# Reviewing an antibody Fv against a mycobacterial MerR regulator

A lysine on one of the target's helices sat at the centre of this site, where the heavy and light chains of an antibody Fv met. The target was a MerR family transcriptional regulator from Mycobacteriaceae, possibly a single domain of it. All structures and outcomes here were computed, not measured.

Target sequence: MTTALTIGEVARRTDVAPTTLRYYEKIGLLAAPSRAGGQRRYDDGVLTRLEVIGLCKAAGFTLDEIGVLLDDDAPGRPESRALAQAKLAEIDLQMATLARAREIIEWAMACE

Starting Fv: VH: QVQLQQSGAELMKPGASVKISCKATGYTFKNNYAEWVKQRPGHGLEWIGEIEIGFGDTNYNEKFKGKATFTADTSSNTAYMQLSSLTSEDSAVYYCARLARPGGIPGYYWGQGTSVTVSS VL: DIKMTQSPSSMYASLGERVTITCKASQDFDSSRSWFQQKPGKSPKTLIYRLSNLADGVPSRFSGSGSGQDYSLTISSLEYEDMGIYYCLQISADYETFGSGTKLEIK

Computed backbone of the complex, before any changes:
């Protein structure tokens, strides 16, 4: 069931400021909304797309990279896979660093 | 096909005002941005600001606040920039541009430019 | 206030050579990055949008890349028609900043 949401309703549900929503439209991360009575109207799909954008940002992707991730429709999604693989390598390095830090702390606690 | 047709060259006196038009065809004029850019010889491209068509919201480079004013007429698919209190520093080529393409692919589509010459 | 440092300001290169032009933003935040080509007496033409997407009708020898504050435009094999001035652009929510330009000339 598709509903027609206002920009304020979308902002409230997603905790994304209205200015940020308009910016995402300007740069093509969101599709242009329809208009009713001079106001922007969004369908429920915008909520899912914003959730995905938010998750990608939390993973450390830039908006340009998020654009690639969302728009890569080629078979096998080679550009998206390359970006994801590079990000996973960065995350693995950070996890290894944190794991080593944890080991040092555990050693220090056990040492006396 | 996206086209932006700007008004013709202007020869102006200091202290006057000029209004440059930018007529759009080949895309949905509403819910798009019209961008305005200044180019003087030797100074490259300088962003003046933008207007969100249909909603009327504007953003100005702080340098051009009070100098430039943007309007749009959705019935004629035309964006306007007015430059006030002209000086020789305002002599330049002025471009309008659309930030996004029809179908949601972003990018600048440029007008042909309007030369403004302010006599000293 | 975002500054864009574009380098080099001018360069000479030979036909068939690989050319790289760089831009560095003063801050790494939510931005969209583009590249433009301007030939003498003409309006600018979009080459690249959102960092790495090739605009319609632009030859595949052009590519964009970057990470963080640094991004670049590369021409894999320079052709005579590629002479002109190149500009980068950073698009933010309420402000946009052009690089100073790079004049590309062929020996």
């Amino acid at each position: 069931m598709t509903t027609a949401l206002t920009i304020g309703e979308v902002a409230r549900r997603t905790d994304v400021a209205p200015t940020t929503l308009r910016y995402y439209e300007k740069i093509g991360l969101l599709a242009a909304p329809s208009r009713a009575g001079g106001q922007r109207r969004y369908d429920d799909g915008v909520l899912t797309r914003l959730e995905v954008i938010g998750l990608c940002k939390a993973a450390g992707f830039t908006l340009d990279e998020i654009g690639v991730l969302l728009d890569d429709d080629a078979p096998g999604r080679p550009e998206s896979r390359a970006l994801a693989q590079a990000k996973l390598a960065e995350i693995d390095l950070q996890m290894a660093t944190l794991a080593r830090a944890r080991e040092i702390i555990e050693w220090a606690m056990a040492c006396e | 096909q996206v086209q932006l047709q700007q008004s013709g060259a202007e020869l102006m006196k200091p202290g006057a005002s000029v209004k440059i038009s930018c007529k759009a065809t080949g895309y949905t004029f509403k819910n798009n941005y019209a961008e305005w850019v200044k180019q003087r010889p030797g100074h490259g491209l300088e962003w003046i600001g933008e207007i969100e068509i249909g909603f009327g919201d504007t953003n100005y480079n702080e340098k051009f606040k009070g100098k430039a004013t943007f309007t749009a007429d959705t019935s004629s698919n035309t964006a306007y920039m007015q430059l006030s209190s002209l000086t020789s520093e305002d002599s330049a080529v002025y471009y309008c541009a659309r930030l996004a393409r029809p179908g949601g692919i972003p990018g600048y589509y440029w007008g042909q430019g309007t030369s403004v010459t302010v006599s000293s | 206030d975002i500054k864009m440092t574009q380098s080099p300001s001018s360069m000479y290169a030979s036909l068939g050579e690989r050319v790289t032009i760089t831009c560095k933003a003063s801050q790494d935040f939510d931005s969209s990055r583009s590249w433009f080509q301007q030939k003498p007496g003409k309006s600018p033409k979009t080459l690249i949008y959102r960092l790495s997407n090739l605009a319609d009708g632009v030859p595949s020898r052009f590519s964009g890349s970057g990470s963080g504050q640094d991004y670049s435009l590369t021409i894999s094999s320079l052709e005579y028609e590629d002479m002109g001035i190149y500009y980068c652009l950073q698009i933010s929510a309420d402000y946009e900043t052009f690089g100073s330009g790079t004049k590309l000339e062929i020996k």

Numbering runs sequentially along each chain, without an antibody scheme. Residues marked heavy or light belong to the binder.

In the starting model, target Lys26 formed salt bridges with heavy Glu50 and light Glu96 and lay against heavy Tyr33 and Leu99. CDR-H2 covered target Arg35 and Arg40, while the light chain faced target Tyr23, Ile27, Asp64 and Asp71. Each mutant was built on the template, the best design so far, and compared with it.

## 1. Light p.Ala93Met

Binding-wise, the light p.Ala93Met mutant was predicted to be improved, and it became the template. This CDR-L3 position rested against target Tyr23 before and after, but methionine's longer, flexible side chain probably covered the ring more fully. Elsewhere, heavy Asn31 took over from heavy Gly54 in hydrogen bonding to target Arg35.

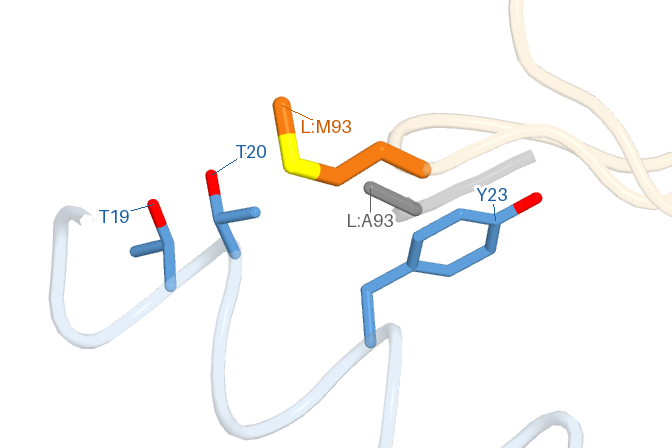
Light p.Ala93Met near target Thr19, Thr20 and Tyr23, with the old side chain gray, the new one orange and the target's residues blue. Here and below, any dashes link polar atoms that lie close in one sampled model; the discussion ignores those that don't recur across predictions.

## 2. Heavy p.Leu99Phe

The heavy p.Leu99Phe mutant had lower predicted affinity than the template and was set aside. In this template, the CDR-H3 leucine had no consistent target contact, whereas phenylalanine lay against target Lys26. An added contact was therefore no guarantee of a gain, perhaps because the rigid ring fitted poorly there.

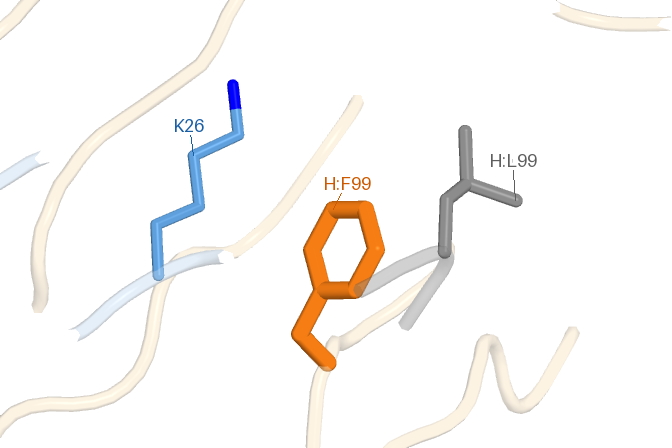
Heavy p.Leu99Phe beside target Lys26, with the old binder laid onto the new pose.

## 3. Light p.Asn53Arg and p.Ser92Tyr

With light p.Asn53Arg and p.Ser92Tyr, predicted affinity rose sharply, and both joined Met93 in the template. In CDR-L2, asparagine had made no lasting contact, but arginine reached across target Val68 to form a salt bridge with target Glu79. In CDR-L3, tyrosine settled against target Tyr23, which serine had only grazed.

Heavy Asn31, heavy Phe55 and light Asp30 also gained contacts with target Ala32, Pro33 and Thr62, respectively. Charge pairing and aromatic packing were both plausible contributors, but neither replacement was tested alone.

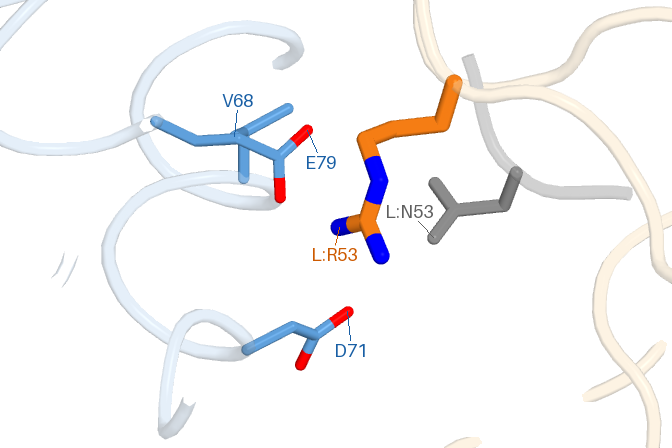
Light p.Asn53Arg with target Val68, Asp71 and Glu79.

## 4. Heavy p.Tyr33Leu

Heavy p.Tyr33Leu was best read as neutral for predicted binding, so the template stood. Leucine in CDR-H1 leaned on target Lys26 as tyrosine had, suggesting that a nonpolar surface was enough to support the lysine's hydrocarbon stem. Nearby, heavy Asn31 traded its contact with target Ala32 for a hydrogen bond to the backbone of target Pro33.

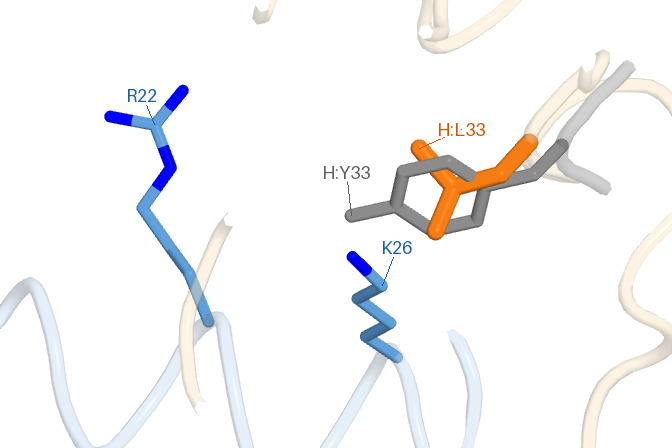
Heavy p.Tyr33Leu beside target Arg22 and Lys26.

## 5. Heavy p.Asn31Ser and light p.Ile91Tyr

The mutant carrying heavy p.Asn31Ser and light p.Ile91Tyr was predicted to be impaired in binding and was dropped. Serine in CDR-H1 only brushed target Ala32, where asparagine had packed. Tyrosine in CDR-L3 kept the backbone hydrogen bond to target Tyr23 and added packing and a hydrogen bond with target Lys26.

However, that lysine lost its salt bridge to light Glu96 and its packing with heavy Glu50. The ring may have displaced better partners, though the serine could have shared the blame.

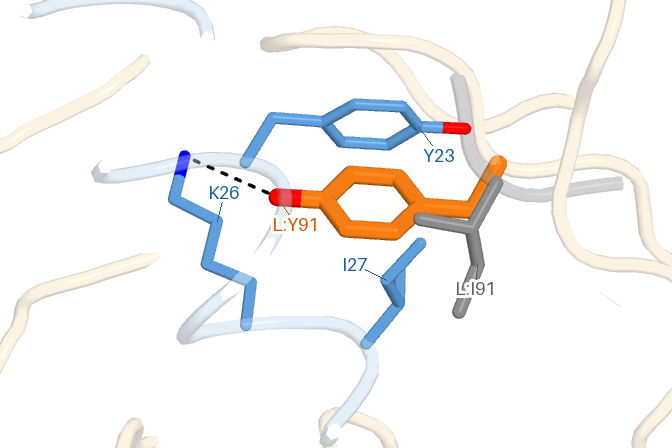
Light p.Ile91Tyr among target Tyr23, Lys26 and Ile27.

## 6. Heavy p.Glu52Asn and p.Arg101Gly

The heavy p.Glu52Asn and p.Arg101Gly mutant had similar predicted affinity to the template, which was kept. Glu52 in CDR-H2 had paired with target Arg40 while sitting near the like-charged target Glu25; asparagine hydrogen bonded to that glutamate instead. Arg101 in CDR-H3 had touched target Ala32 but lay near target Arg40, whereas glycine made a backbone-to-backbone hydrogen bond with target Lys26. Relief of repulsion may have balanced the lost contacts, which included light Tyr92 on target Tyr23.

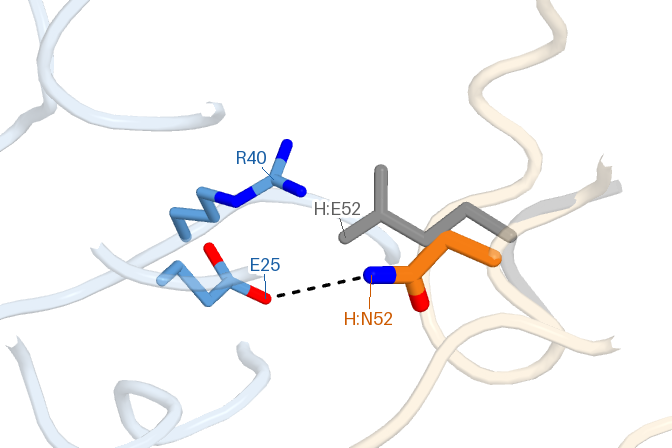
Heavy p.Glu52Asn with target Glu25 and Arg40.

## 7. Heavy p.Leu99Phe and light p.Ser31Thr

With heavy p.Leu99Phe and light p.Ser31Thr, predicted affinity fell, and neither was retained. Leucine, which in this template rested on target Lys26, gave way to a ring lying against target Ile27 and Gly28. Threonine in CDR-L1 stayed as marginal as serine, and light Tyr92 left target Tyr23. Given mutant 2, phenylalanine was the likelier cause.

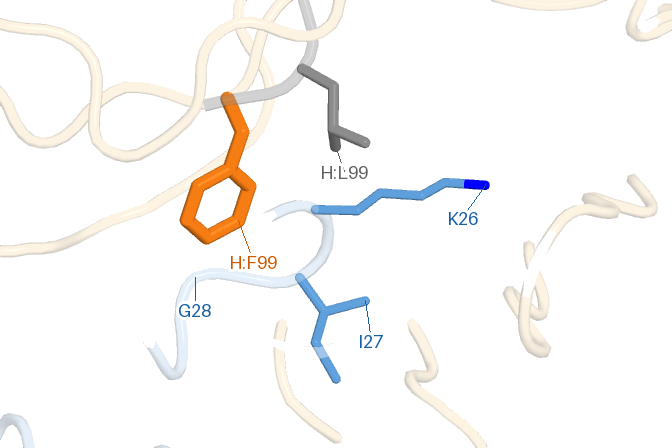
Heavy p.Leu99Phe near target Lys26, Ile27 and Gly28.

## 8. Heavy p.Tyr33Phe and p.Leu99Phe

Heavy p.Tyr33Phe with p.Leu99Phe amounted to a downgrade in predicted binding and was discarded. Both positions still met target Lys26, and heavy Phe99 also reached target Ile27, but light Met93 lost its backbone hydrogen bond to the lysine. Since heavy position 33 had already tolerated losing its hydroxyl, suspicion again fell on the ring at heavy 99.

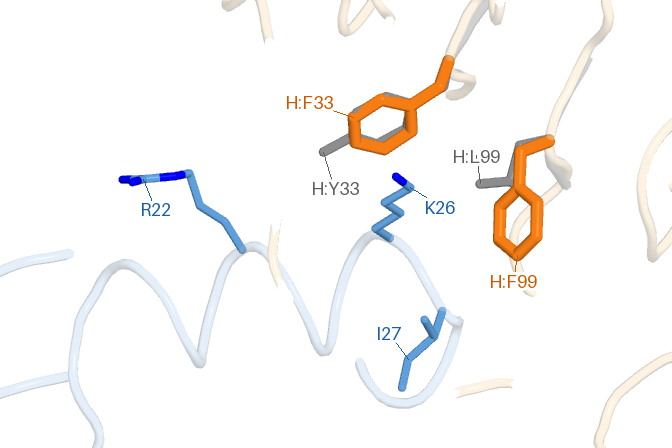
Heavy p.Leu99Phe and p.Tyr33Phe around target Arg22, Lys26 and Ile27.

## 9. Heavy p.Glu52Asn

In predicted binding, the heavy p.Glu52Asn mutant was essentially unchanged, and the template remained. Asparagine again exchanged the salt bridge with target Arg40 for a hydrogen bond to target Glu25. Heavy Tyr33 picked up a hydrogen bond to that arginine, possibly compensating, while light Tyr92 lost its packing on target Tyr23. This result implied that removing heavy Arg101 in mutant 6 had also mattered little.

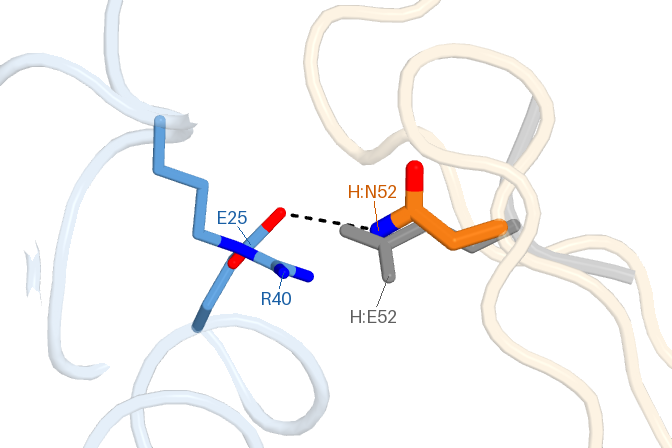
Heavy p.Glu52Asn near target Glu25 and Arg40.

## 10. Heavy p.Leu99Asp and light p.Asp30Met

The mutant with heavy p.Leu99Asp and light p.Asp30Met had far lower predicted affinity than the template and was rejected. Aspartate gave up leucine's contact with target Lys26 without forming a salt bridge. Methionine in CDR-L1 still lay against target Thr62 and Leu63, but the hydrogen bonds to target Tyr23 and the Leu63 backbone disappeared. Light Arg33 also lost its salt bridge to target Asp64, and light Tyr92 its packing on target Tyr23. Either replacement could have driven the drop.

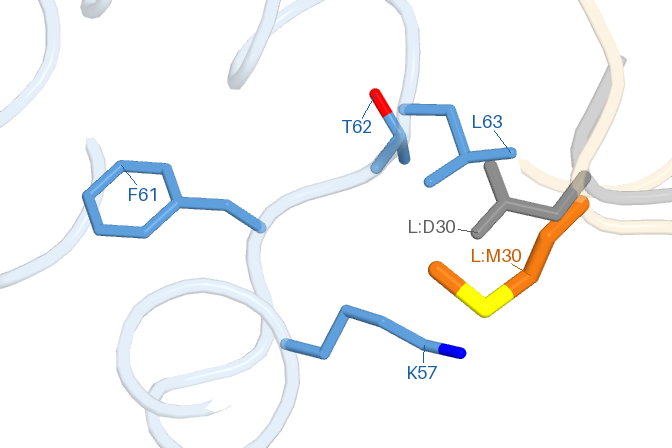
Light p.Asp30Met with target Lys57, Phe61, Thr62 and Leu63.

## 11. Light p.Leu51Ala

With light p.Leu51Ala, predicted affinity stayed about where it was, and so did the template. Alanine in CDR-L2 still touched target Asp64, so leucine's bulk apparently added little against this charged residue. The salt bridge from light Arg33 to target Asp64 vanished without evident cost, suggesting that its loss alone did not explain mutant 10.

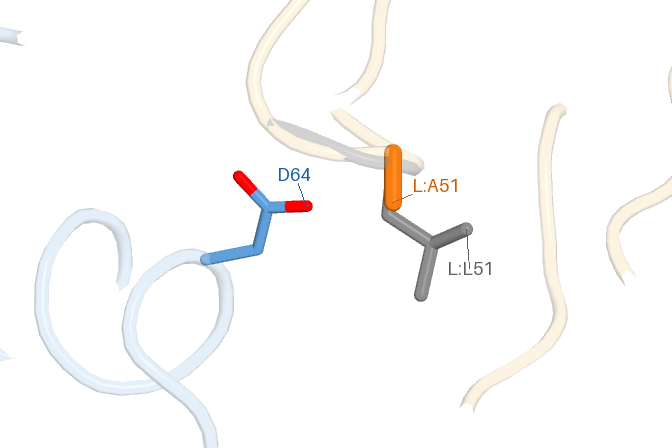
Light p.Leu51Ala beside target Asp64.

## 12. Heavy p.Lys30Thr and p.Gly104Arg

Heavy p.Lys30Thr with p.Gly104Arg counted as neutral for predicted binding and was not carried forward. Neither original residue had held a stable target contact. Threonine in CDR-H1 made a backbone hydrogen bond to target Arg35, arginine in CDR-H3 just reached target Asp71, and light Arg50 gained contact with target Val68. These additions were probably too peripheral to matter.

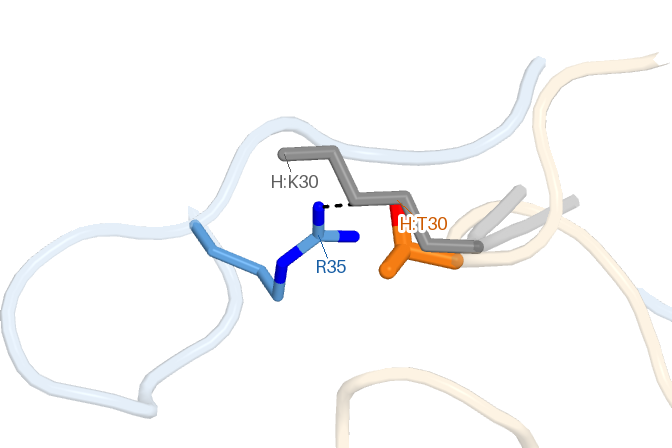
Heavy p.Lys30Thr near target Arg35.

## 13. Heavy p.Pro102Tyr and light p.Arg53Leu

Binding-wise, the mutant combining heavy p.Pro102Tyr and light p.Arg53Leu was modelled as about level with the template, which stayed in place. Proline in CDR-H3 had covered target Gly28 and Leu30, while tyrosine covered target Leu30 and Ala31. Leucine kept the contact with target Val68 but could not pair with target Glu79, and light Arg33 again released target Asp64. Either the Glu79 salt bridge was dispensable or the tyrosine offset its loss.

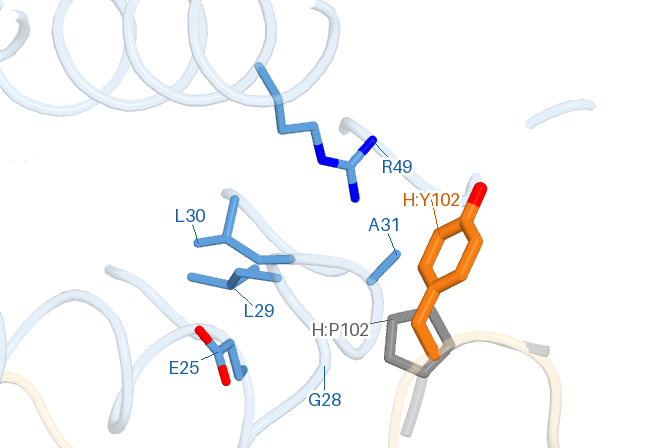
Heavy p.Pro102Tyr beside target Glu25, Gly28, Leu30 and Ala31.

## 14. Light p.Ser31Tyr and p.Asp94Asn

The light p.Ser31Tyr and p.Asp94Asn mutant roughly matched the template in predicted affinity and did not replace it. Tyrosine, like serine, only skimmed target Tyr23 and Asp64, and the CDR-L3 asparagine stayed at the fringe of target Lys26, as aspartate had. Light Met93 lost contact with target Thr19. Both replaced positions seemed too loosely engaged for size or charge to count.

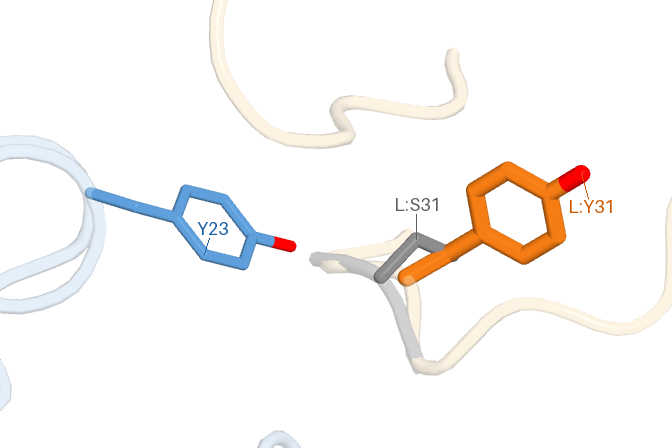
Light p.Ser31Tyr near target Tyr23.

## 15. Light p.Asp30Met and p.Ser32Arg

With light p.Asp30Met and p.Ser32Arg, predicted affinity fell steeply, and the pair was discarded. Methionine kept the backbone hydrogen bond to target Tyr23 and reached target Lys57, but lost the hydrogen bond to the target Leu63 backbone. Arginine in CDR-L1 retained serine's contact with target Ile27, bonded to its backbone and paired with target Asp64.

Meanwhile, light Arg33 lost its bonds to target Asp64, and light Arg50 its salt bridge to target Asp71. The new arginine may have competed with these neighbours, although the methionine shared with mutant 10 was also suspect.

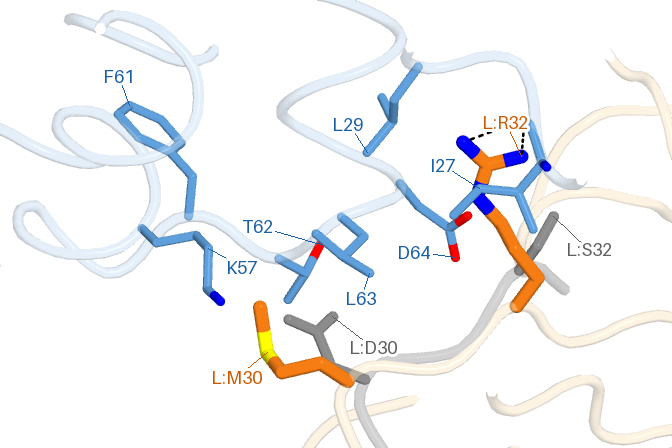
Light p.Asp30Met and p.Ser32Arg with target Ile27, Lys57, Thr62, Leu63 and Asp64.

## 16. Heavy p.Gly104Arg

Heavy p.Gly104Arg proved a neutral replacement for predicted binding and was left out. Neither glycine nor arginine engaged the target consistently. As in mutant 12, the added positive charge apparently found no firm partner.

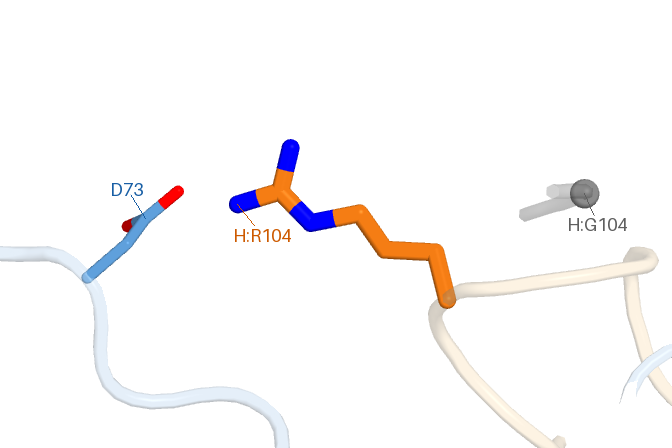
Heavy p.Gly104Arg and target Asp73, with the old binder laid onto the new pose.

## 17. Heavy p.Asp57Gln and light p.Ile91Ser

Binding was predicted to be impaired with heavy p.Asp57Gln and light p.Ile91Ser, so the template was retained. Glutamine in CDR-H2 lost aspartate's salt bridge to target Arg40 and only brushed target Arg22. Serine preserved isoleucine's backbone hydrogen bond to target Tyr23, but light Asp30 lost its own, and heavy Glu50 stopped packing against target Lys26, as in mutant 5. Isoleucine may have helped position these neighbours, though its role could not be separated from the lost charge.

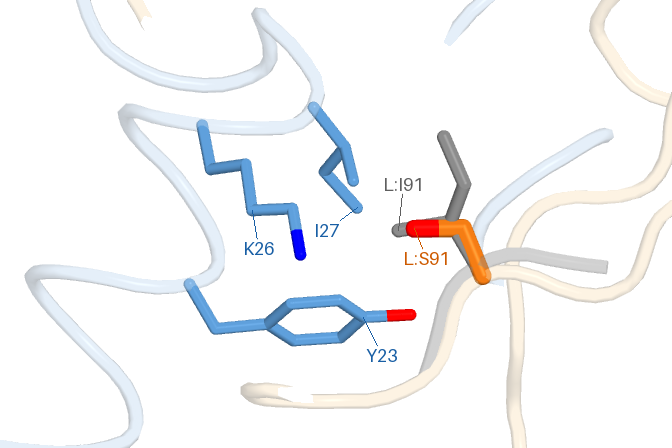
Light p.Ile91Ser among target Tyr23, Lys26 and Ile27.

## The resulting design

Mutant 3 was the best overall, carrying light p.Asn53Arg, p.Ser92Tyr and p.Ala93Met with an unchanged heavy chain. Its predicted binding was far better than the starting design's, although the modelled interface was only moderately confident.

Final Fv: VH: QVQLQQSGAELMKPGASVKISCKATGYTFKNNYAEWVKQRPGHGLEWIGEIEIGFGDTNYNEKFKGKATFTADTSSNTAYMQLSSLTSEDSAVYYCARLARPGGIPGYYWGQGTSVTVSS VL: DIKMTQSPSSMYASLGERVTITCKASQDFDSSRSWFQQKPGKSPKTLIYRLSRLADGVPSRFSGSGSGQDYSLTISSLEYEDMGIYYCLQIYMDYETFGSGTKLEIK

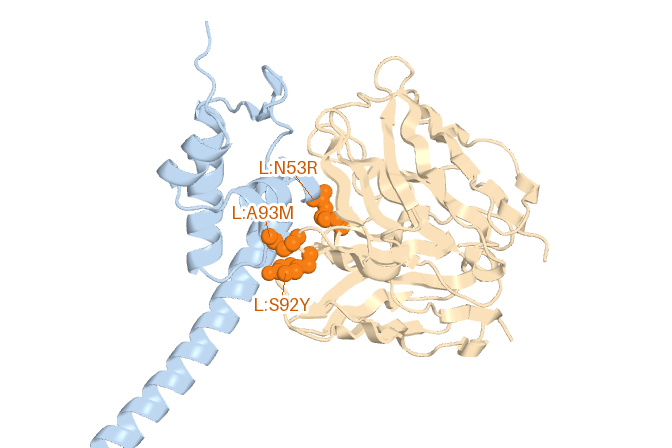
The final complex, with the target pale blue, the binder pale orange and side chains that differ from the start as orange spheres.

## What this target wanted from a binder

The predictions favored large side chains around target Tyr23: methionine at light 93, the only replacement to help on its own, and tyrosine at light 92. The latter arrived with arginine at light 53, which reached target Val68 and Glu79, though neither the ring's contact nor the arginine's charge proved indispensable.

Around target Lys26, they favored keeping acidic heavy Glu50 and light Glu96, a nonpolar surface at heavy 33 and leucine at heavy 99. The best model also paired heavy Asp57 with target Arg40 and light Arg50 with target Asp71. Light Asp30 and Ile91 looked worth preserving, on evidence from paired replacements only.

The clearest thing to avoid was phenylalanine at heavy 99. Aspartate there, methionine at light 30 and arginine at light 32 appeared only in pairs with large predicted losses. Changes at heavy 52, heavy 104 and light 51 offered little, and new contacts tended to disappoint when they displaced existing ones around target Lys26 or Asp64.